# Mutating an antibody Fv against a BrnT family toxin

The target is a bacterial BrnT family toxin: MPLYFFHWTEDIIEHLTLNGVSPDDFETVVMDEASEVTTSRSTGRPVRIGFTDDGRLLLCVFDWIDDQETEIEPRTAYEIHA

The starting Fv, numbered sequentially along each chain, is: VH: QVQLQESGPGLVKPSETLSLTCTVSGFSVSDFGLHWVRQAPGKGLEWLGVIDLGGFTVYNTPFTSRLTISVDTSKNQFSLKLSSVTAADTAVYYCARLGSGYFDHWGQGTLVTVSS VL: EIVLTQSPDFQSVTPKEKVTITCRASQSIHSWLHWYQQKPDQSPKLLIKHASTLASGIPSRFSGSGSGTDFTLTINSLEAEDAATYYCQQSFRKPWTFGQGTKLEIK

Here is the predicted structure of the unmutated complex.
């Protein structure tokens, strides 16, 4: 189980809330080892794709703040559909 | 249609382990996580914890050393074990399924009494 | 842990009156606040999701408002069947928490 530190700002929390994604949803997806690991084509940012507790498939985008990849700055997230 | 049903012994002795099963229908345990909530007689609702799709668990702070939530995909069931029980653990226990942060489906609850 | 404090704990009300119940969070939870109704010997029933969205099948006399730390559940023109205990619940951060409950009785 990876241990990450999430650095939330109020503007990012509000942005995700408008997309229907809570900080809890975001952290659940990013911390789940079953989530897909990829990168954003447009920005090169790290991406995790996985399910929330309620079964929604989310795409979660963030930055690594540190070189050791233990500290995360969330950027955006939204539900995706197959 | 989505249904959840708690089952298990209604009486547990102090210091023993409370063990409950949540049997679900209308959805697969491999597609949704499950939460457990309890309510002591005459008291409010208390969130106990969750197991998610990947088997990852999060427990409420007072229960981190005593609570185990697990899933059995072959039986389409979730389980709760609470060790070292006392009279303070007497409550109605609910399993509940989540919709976007809220509990849209609840079992009917089962009363567990902790008494010698 | 995010503490939710409801007010009042208990209210005796007359049918057809407007009833207001409040829930205050110990820190901002934005709109991640939900309301439940629980009648004696029954499971809780979802009323309002995400502060203000009426759940499916819930009468329009129920409404919710607020964001941040201060939230209100309103029953406009109370009916006898609305006698129950009402709980708020937050899903902003684990551990998820409930308010202590507000019991409504009919005079």
């Amino acid at each position: 189980m990876p241990l990450y530190f999430f650095h939330w700002t109020e503007d990012i929390i509000e942005h995700l809330t408008l997309n229907g994604v809570s900080p809890d949803d975001f952290e659940t997806v990013v911390m789940d080892e079953a989530s897909e690991v990829t990168t954003s084509r447009s920005t090169g940012r790290p991406v995790r794709i996985g399910f929330t507790d309620d079964g929604r498939l989310l795409l979660c985008v963030f930055d690594w703040i540190d070189d050791q990849e233990t500290e995360i700055e969330p950027r955006t997230a939204y539900e995706i559909h197959a | 249609q989505v249904q959840l049903q708690e089952s298990g012994p209604g009486l547990v002795k102090p210091s023993e382990t409370l063990s409950l099963t949540c049997t679900v229908s209308g959805f697969s345990v491999s597609d949704f996580g499950l939460h457990w909530v309890r309510q002591a007689p005459g008291k409010g609702l208390e969130w106990l914890g969750v197991i998610d799709l990947g088997g990852f668990t999060v427990y409420n702070t007072p229960f981190t050393s005593r609570l185990t939530i697990s899933v059995d995909t072959s039986k389409n069931q979730f389980s709760l074990k609470l060790s070292s029980v006392t009279a303070a653990d007497t409550a109605v226990y609910y399993c509940a399924r989540l919709g976007s942060g809220y509990f849209d489906h609840w079992g009917q609850g089962t009363l567990v009494t902790v008494s010698s | 842990e995010i503490v939710l404090t409801q007010s009042p704990d208990f209210q005796s009300v007359t049918p057809k009156e407007k009833v207001t119940i409040t829930c205050r969070a110990s820190q901002s939870i934005h709109s991640w606040l939900h309301w439940y109704q629980q009648k004696p010997d029954q499971s809780p029933k979802l009323l309002i999701k995400h502060a203000s969205t009426l759940a499916s099948g819930i009468p329009s006399r129920f409404s919710g408002s607020g964001s941040g730390t201060d939230f209100t559940l309103t029953i406009n023109s109370l009916e006898a069947e609305d006698a129950a205990t009402y709980y708020c619940q937050q899903s902003f951060r684990k551990p998820w928490t409930f308010g202590q409950g507000t019991k409504l009785e009919i005079k």

All structures and binding effects here are a prediction model's plausible guesses, and none has been measured.

## 1. Light-chain F92D+R93Y

The starting Fv, our initial template, has no reliable placement on the target, so its contacts are unknown. In light-chain CDR3, F92D+R93Y trades an aromatic ring for an acid and a base for a ring. The variant ranks lower. Its placement is also uncertain, and neither mutation can be blamed alone.

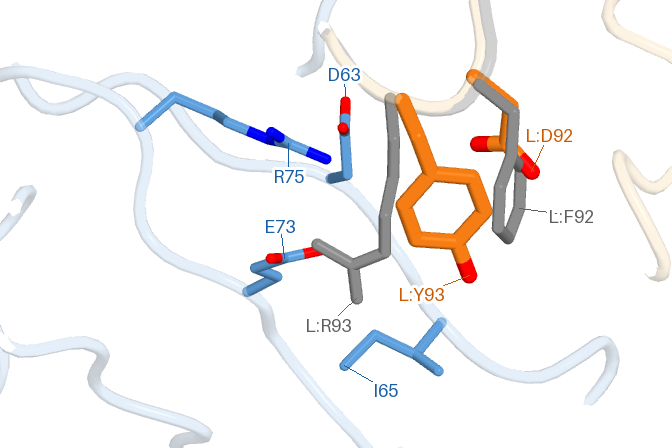
Light-chain F92D+R93Y, with the old binder overlaid on the new pose, old side chains gray, new ones orange, and target D63, I65, E73 and R75 blue. Only one of the repeated predictions is pictured each time, with dashes for its possible hydrogen bonds; only those that persist from model to model count as bonds in the text.

## 2. Heavy-chain D31Y+L98H

Heavy-chain D31Y+L98H puts rings into CDR1 and CDR3, at positions with no assignable partners. The calculation disfavors the pair. No dependable binding mode emerges to explain why.

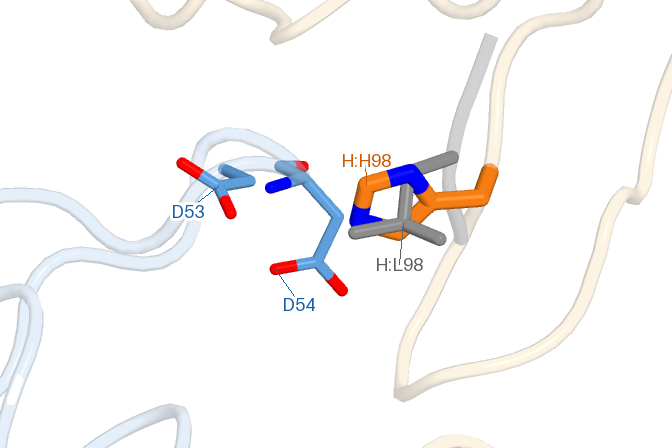
Heavy-chain L98H with target D53 and D54.

## 3. Light-chain W32Q

Light-chain W32Q replaces a CDR1 indole, whose contacts are undefined in the template, with a flexible amide. The result is a predicted loss. Removing a broad packing surface may be the cause, though the docking is too uncertain to show it.

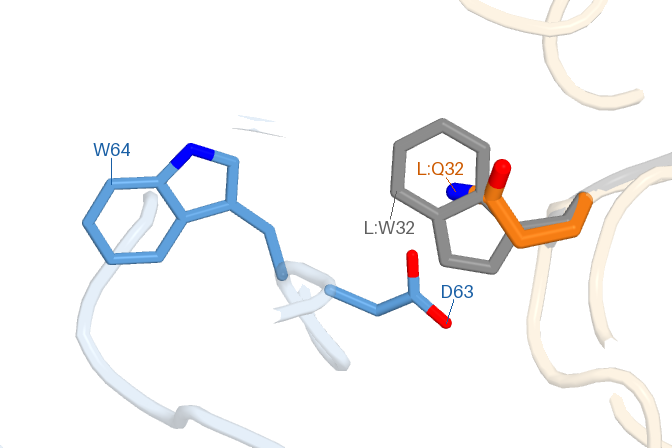
Light-chain W32Q with target D63 and W64, the old binder overlaid on the new pose.

## 4. Heavy-chain S100D

Heavy-chain S100D puts a charge in place of a CDR3 serine with no known partner. The ranking is essentially unchanged, and the template stays. This variant can be placed, however: D100 forms a salt bridge with target R56, and its backbone hydrogen-bonds to target D54. Repulsion from nearby target D25 and D54 may cancel the benefit.

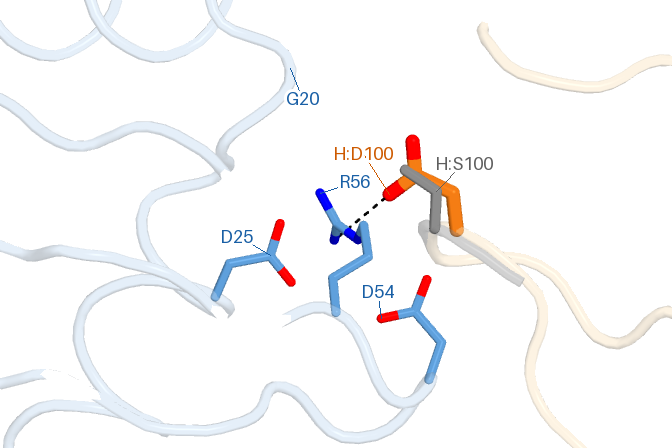
Heavy-chain S100D with target G20, D25, D54 and R56.

## 5. Heavy-chain L53Q+L98D

Heavy-chain L53Q+L98D puts polar groups in place of leucines in CDR2 and CDR3, both with unresolved contacts. This is predicted to destabilize the complex. Lost hydrophobic surface is a possible reason, but there is no trustworthy geometry to check it against.

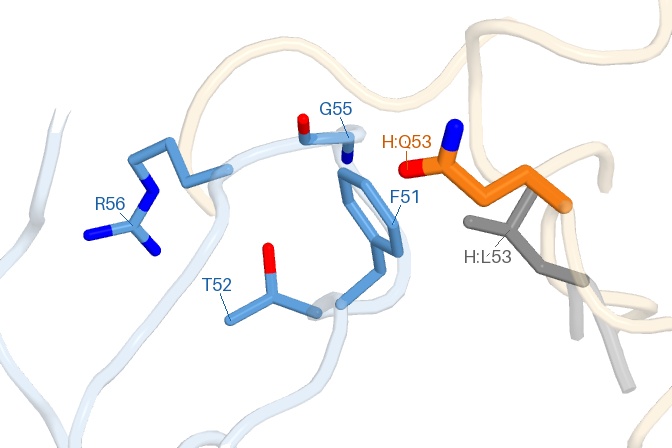
Heavy-chain L53Q with target F51, T52, G55 and R56.

## 6. Heavy-chain F32S + light-chain W32N

Heavy-chain F32S + light-chain W32N swaps an aromatic in each CDR1 for a small polar residue. Neither ring has defined partners in the template. The variant is disfavored, and with its orientation unsettled, contacts offer no explanation.

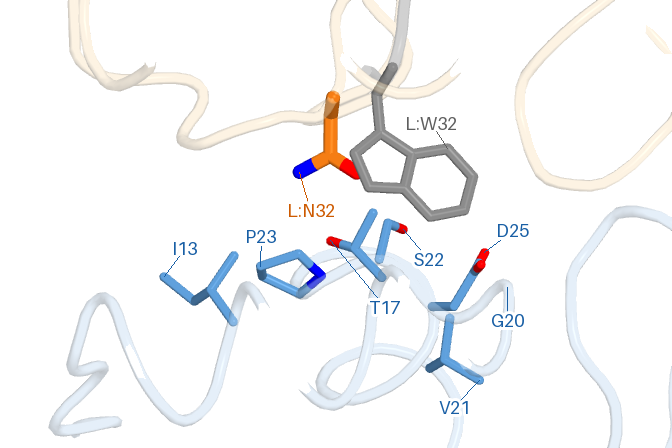
Light-chain W32N with target I13, T17, G20, V21 and S22.

## 7. Light-chain R93F

Light-chain R93F exchanges a CDR3 arginine, whose contacts are unknown, for a hydrophobic ring. The predicted gain is large, and this variant becomes the template. The Fv now has a well-defined position, with F93 lying against target W8, P23 and E27. Tryptophan and proline are good partners for a phenyl ring, so this patch probably anchors the loop. Tyrosine here was disfavored in variant 1, but it came with light-chain F92D, which may have masked any benefit.

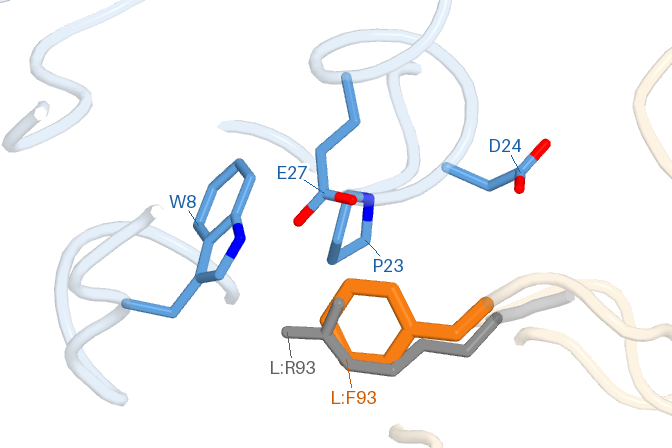
Light-chain R93F with target W8, P23, D24 and E27.

## 8. Light-chain W96P

Light-chain W96P alters a CDR3 tryptophan that rests against target D24. The variant ranks far lower, and the Fv can no longer be docked with confidence. Proline removes the indole and constrains the backbone, and either change could undermine the loop that carries light-chain F93.

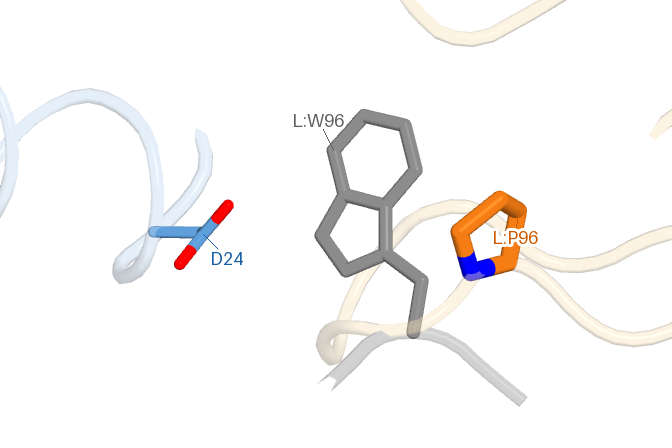
Light-chain W96P with target D24.

## 9. Heavy-chain L98I

Heavy-chain L98I moves the branch point of a side chain that contacts target D53 and D54. The modelled interface improves, and the mutation joins the template. I98 keeps the same partners, while heavy-chain F56 gains a contact with target D32. The local contacts do not explain the gain, though branching nearer the backbone may subtly adjust how the heavy chain sits.

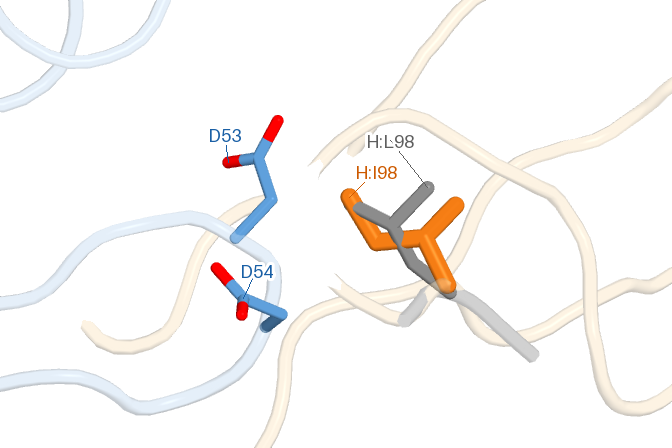
Heavy-chain L98I with target D53 and D54.

## 10. Heavy-chain G54R

Heavy-chain G54R adds a long, basic side chain where a CDR2 glycine only grazes target D32 and A34. The calculation is about neutral, so glycine stays. R54 lies against target A34 and F51 without forming a salt bridge, and heavy-chain F56 loses its contact with target D32. It looks like an even trade.

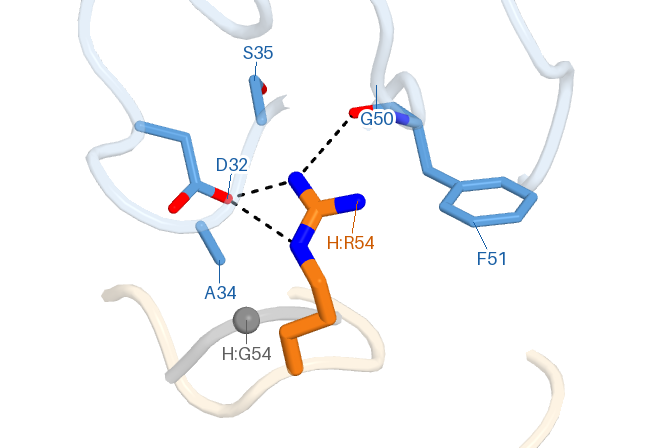
Heavy-chain G54R with target D32, A34, S35, G50 and F51.

## 11. Light-chain W32V

Light-chain W32V changes a tryptophan that, in the current template, hydrogen-bonds to target T17 and spreads across T17, G20, V21 and S22. The mutation is predicted to destabilize the complex severely, and the binding mode becomes uncertain. Valine is hydrophobic but has neither the reach nor the side-chain donor. Since the variants with glutamine or asparagine here also ranked lower, the large, flat indole itself probably matters.

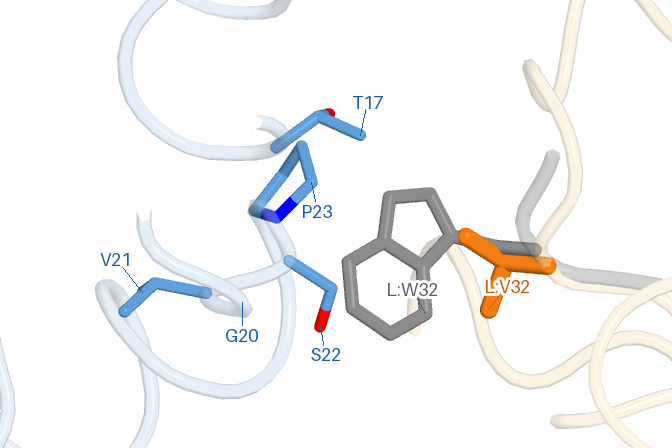
Light-chain W32V with target T17, G20, V21, S22 and P23.

## 12. Light-chain F93R+W96Y

Light-chain F93R+W96Y restores the original arginine and shrinks a nearby aromatic. In the template, F93 meets target W8, P23 and E27, while W96 both contacts and hydrogen-bonds to target D24. The modelled interface deteriorates sharply. R93 only brushes target W8 and D24, and the backbone of light-chain K94 loses its hydrogen bond to D24. Y96 preserves the tryptophan's interactions, so losing F93 is the likelier cause, in line with variant 7, although tyrosine is not tested alone.

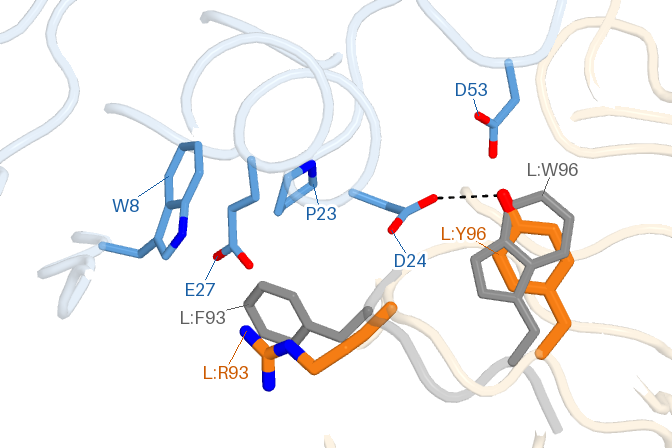
Light-chain F93R+W96Y with target W8, P23, D24, E27 and D53.

## 13. Heavy-chain D52K+S100N

Heavy-chain D52K+S100N reverses a CDR2 charge and lengthens a polar CDR3 residue. D52 sits near the like charges of target D32 and D53, and S100 hydrogen-bonds to target R56. The pair is favored by the calculation and becomes the template.

K52 forms a salt bridge with target D32, hydrogen-bonds to the backbone of target F51, and runs along target T28, D32, F51 and T52. N100 keeps the bond to target R56, adds packing there, and hydrogen-bonds to the backbone of target G20. In exchange, heavy-chain F32 leaves target D54, and heavy-chain G33 loses its main-chain hydrogen bond with target D53. Turning repulsion into attraction is an appealing explanation, but both mutations add contacts and the credit cannot be divided.

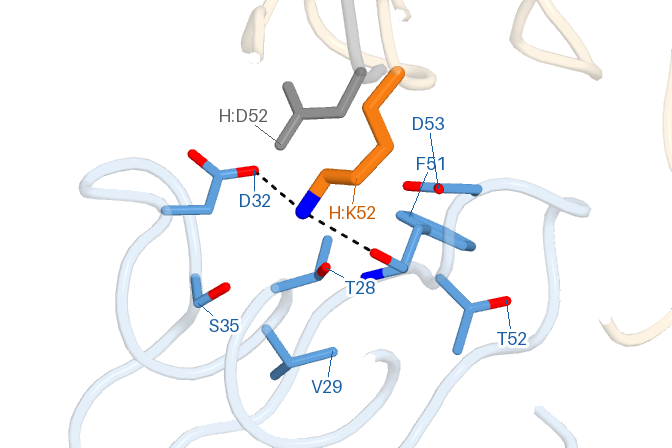
Heavy-chain D52K with target T28, D32, F51, T52 and D53.

## 14. Heavy-chain K52E+G99D

Heavy-chain K52E+G99D replaces the lysine paired with target D32 and a CDR3 glycine that lightly touches target D54. The outcome is a predicted loss. The salt bridge is gone, E52 lies against target D53, and D99 sits near target D54. Heavy-chain F32 and G33 recover their earlier contacts and the N100 backbone bonds to target D54, but heavy-chain F56 leaves target M31 and light-chain W96 loses its hydrogen bond to target D24. Placing acids beside an acidic loop is the probable cost.

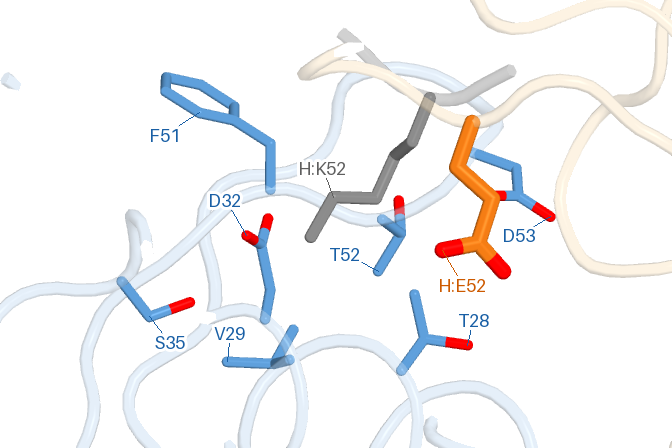
Heavy-chain K52E with target T28, D32, F51, T52 and D53.

## 15. Heavy-chain V50N

Heavy-chain V50N substitutes an amide for a CDR2 valine that abuts target D53. The variant ranks about level with the template and is not kept. N50 hydrogen-bonds to target D53, which heavy-chain K52 now also touches. Meanwhile, packing is lost between heavy-chain N100 and target R56, and between light-chain W96 and target D24. These changes appear to balance.

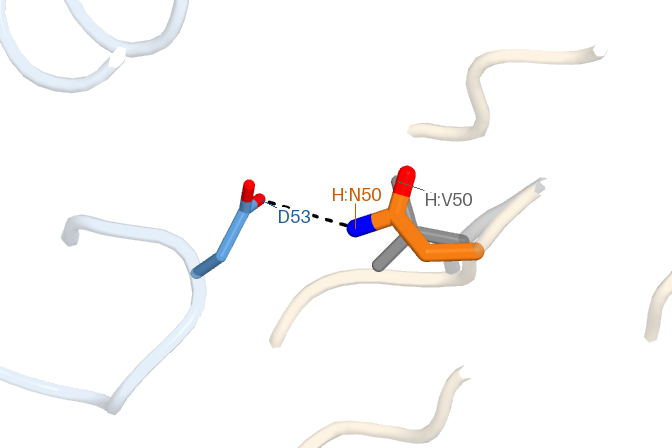
Heavy-chain V50N with target D53.

## 16. Heavy-chain G33Q + light-chain S91G

Heavy-chain G33Q + light-chain S91G adds one side chain and removes another. G33 makes only glancing contact with target D53, as S91 does with target S22 and D24. The calculation strongly disfavors the variant. Q33 packs against target D53 and forms a main-chain hydrogen bond with it, while heavy-chain K52 switches its salt bridge from target D32 to D53 and lets go of target F51. The glutamine may displace the lysine, though a looser light-chain CDR3 could also contribute.

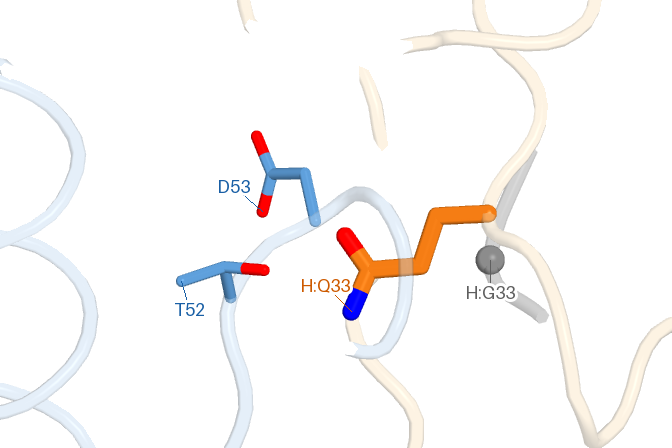
Heavy-chain G33Q with target T52 and D53.

## The resulting design

The best design is variant 13, which carries light-chain R93F and heavy-chain D52K+L98I+S100N. It ranks far higher than the starting Fv and has a confidently modelled interface.

Its sequence is: VH: QVQLQESGPGLVKPSETLSLTCTVSGFSVSDFGLHWVRQAPGKGLEWLGVIKLGGFTVYNTPFTSRLTISVDTSKNQFSLKLSSVTAADTAVYYCARIGNGYFDHWGQGTLVTVSS VL: EIVLTQSPDFQSVTPKEKVTITCRASQSIHSWLHWYQQKPDQSPKLLIKHASTLASGIPSRFSGSGSGTDFTLTINSLEAEDAATYYCQQSFFKPWTFGQGTKLEIK

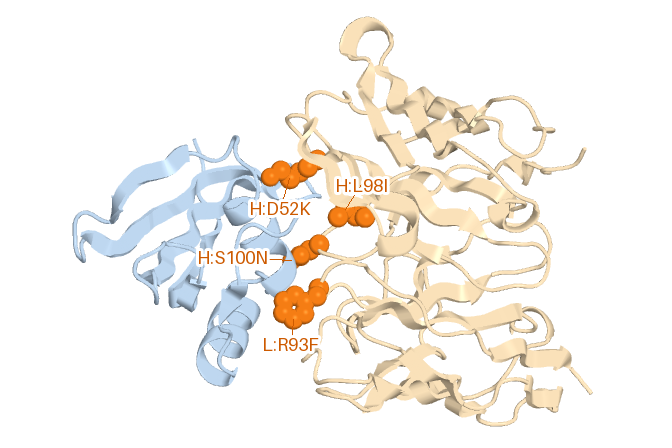
The final complex, with the target pale blue, the Fv pale orange and the side chains that differ from the start as orange spheres.

## What the predictions favor

On the light chain, the predictions favor aromatics. F93 against target W8 and P23 gives the clearest gain, and position 32 prefers tryptophan over target T17 and G20 to S22. Target D24 is held by hydrogen bonds from light-chain W96 and the backbones of F92 and K94, and K94 also forms salt bridges with target D24 and D53.

The heavy chain faces the acidic target residues D32, D53 and D54. Here the favored arrangement is isoleucine at 98 for packing, with lysine at 52 reaching target D32 and asparagine at 100 bonding to target G20 and R56. The last two are supported only as a pair.

The calculations argue against replacing the light-chain aromatics with small or charged residues, adding acids at heavy-chain 52 and 99, and making changes that pull heavy-chain K52 away from target D32 and F51. New contacts at heavy-chain 50 or 54 bring no predicted gain when others are given up in return.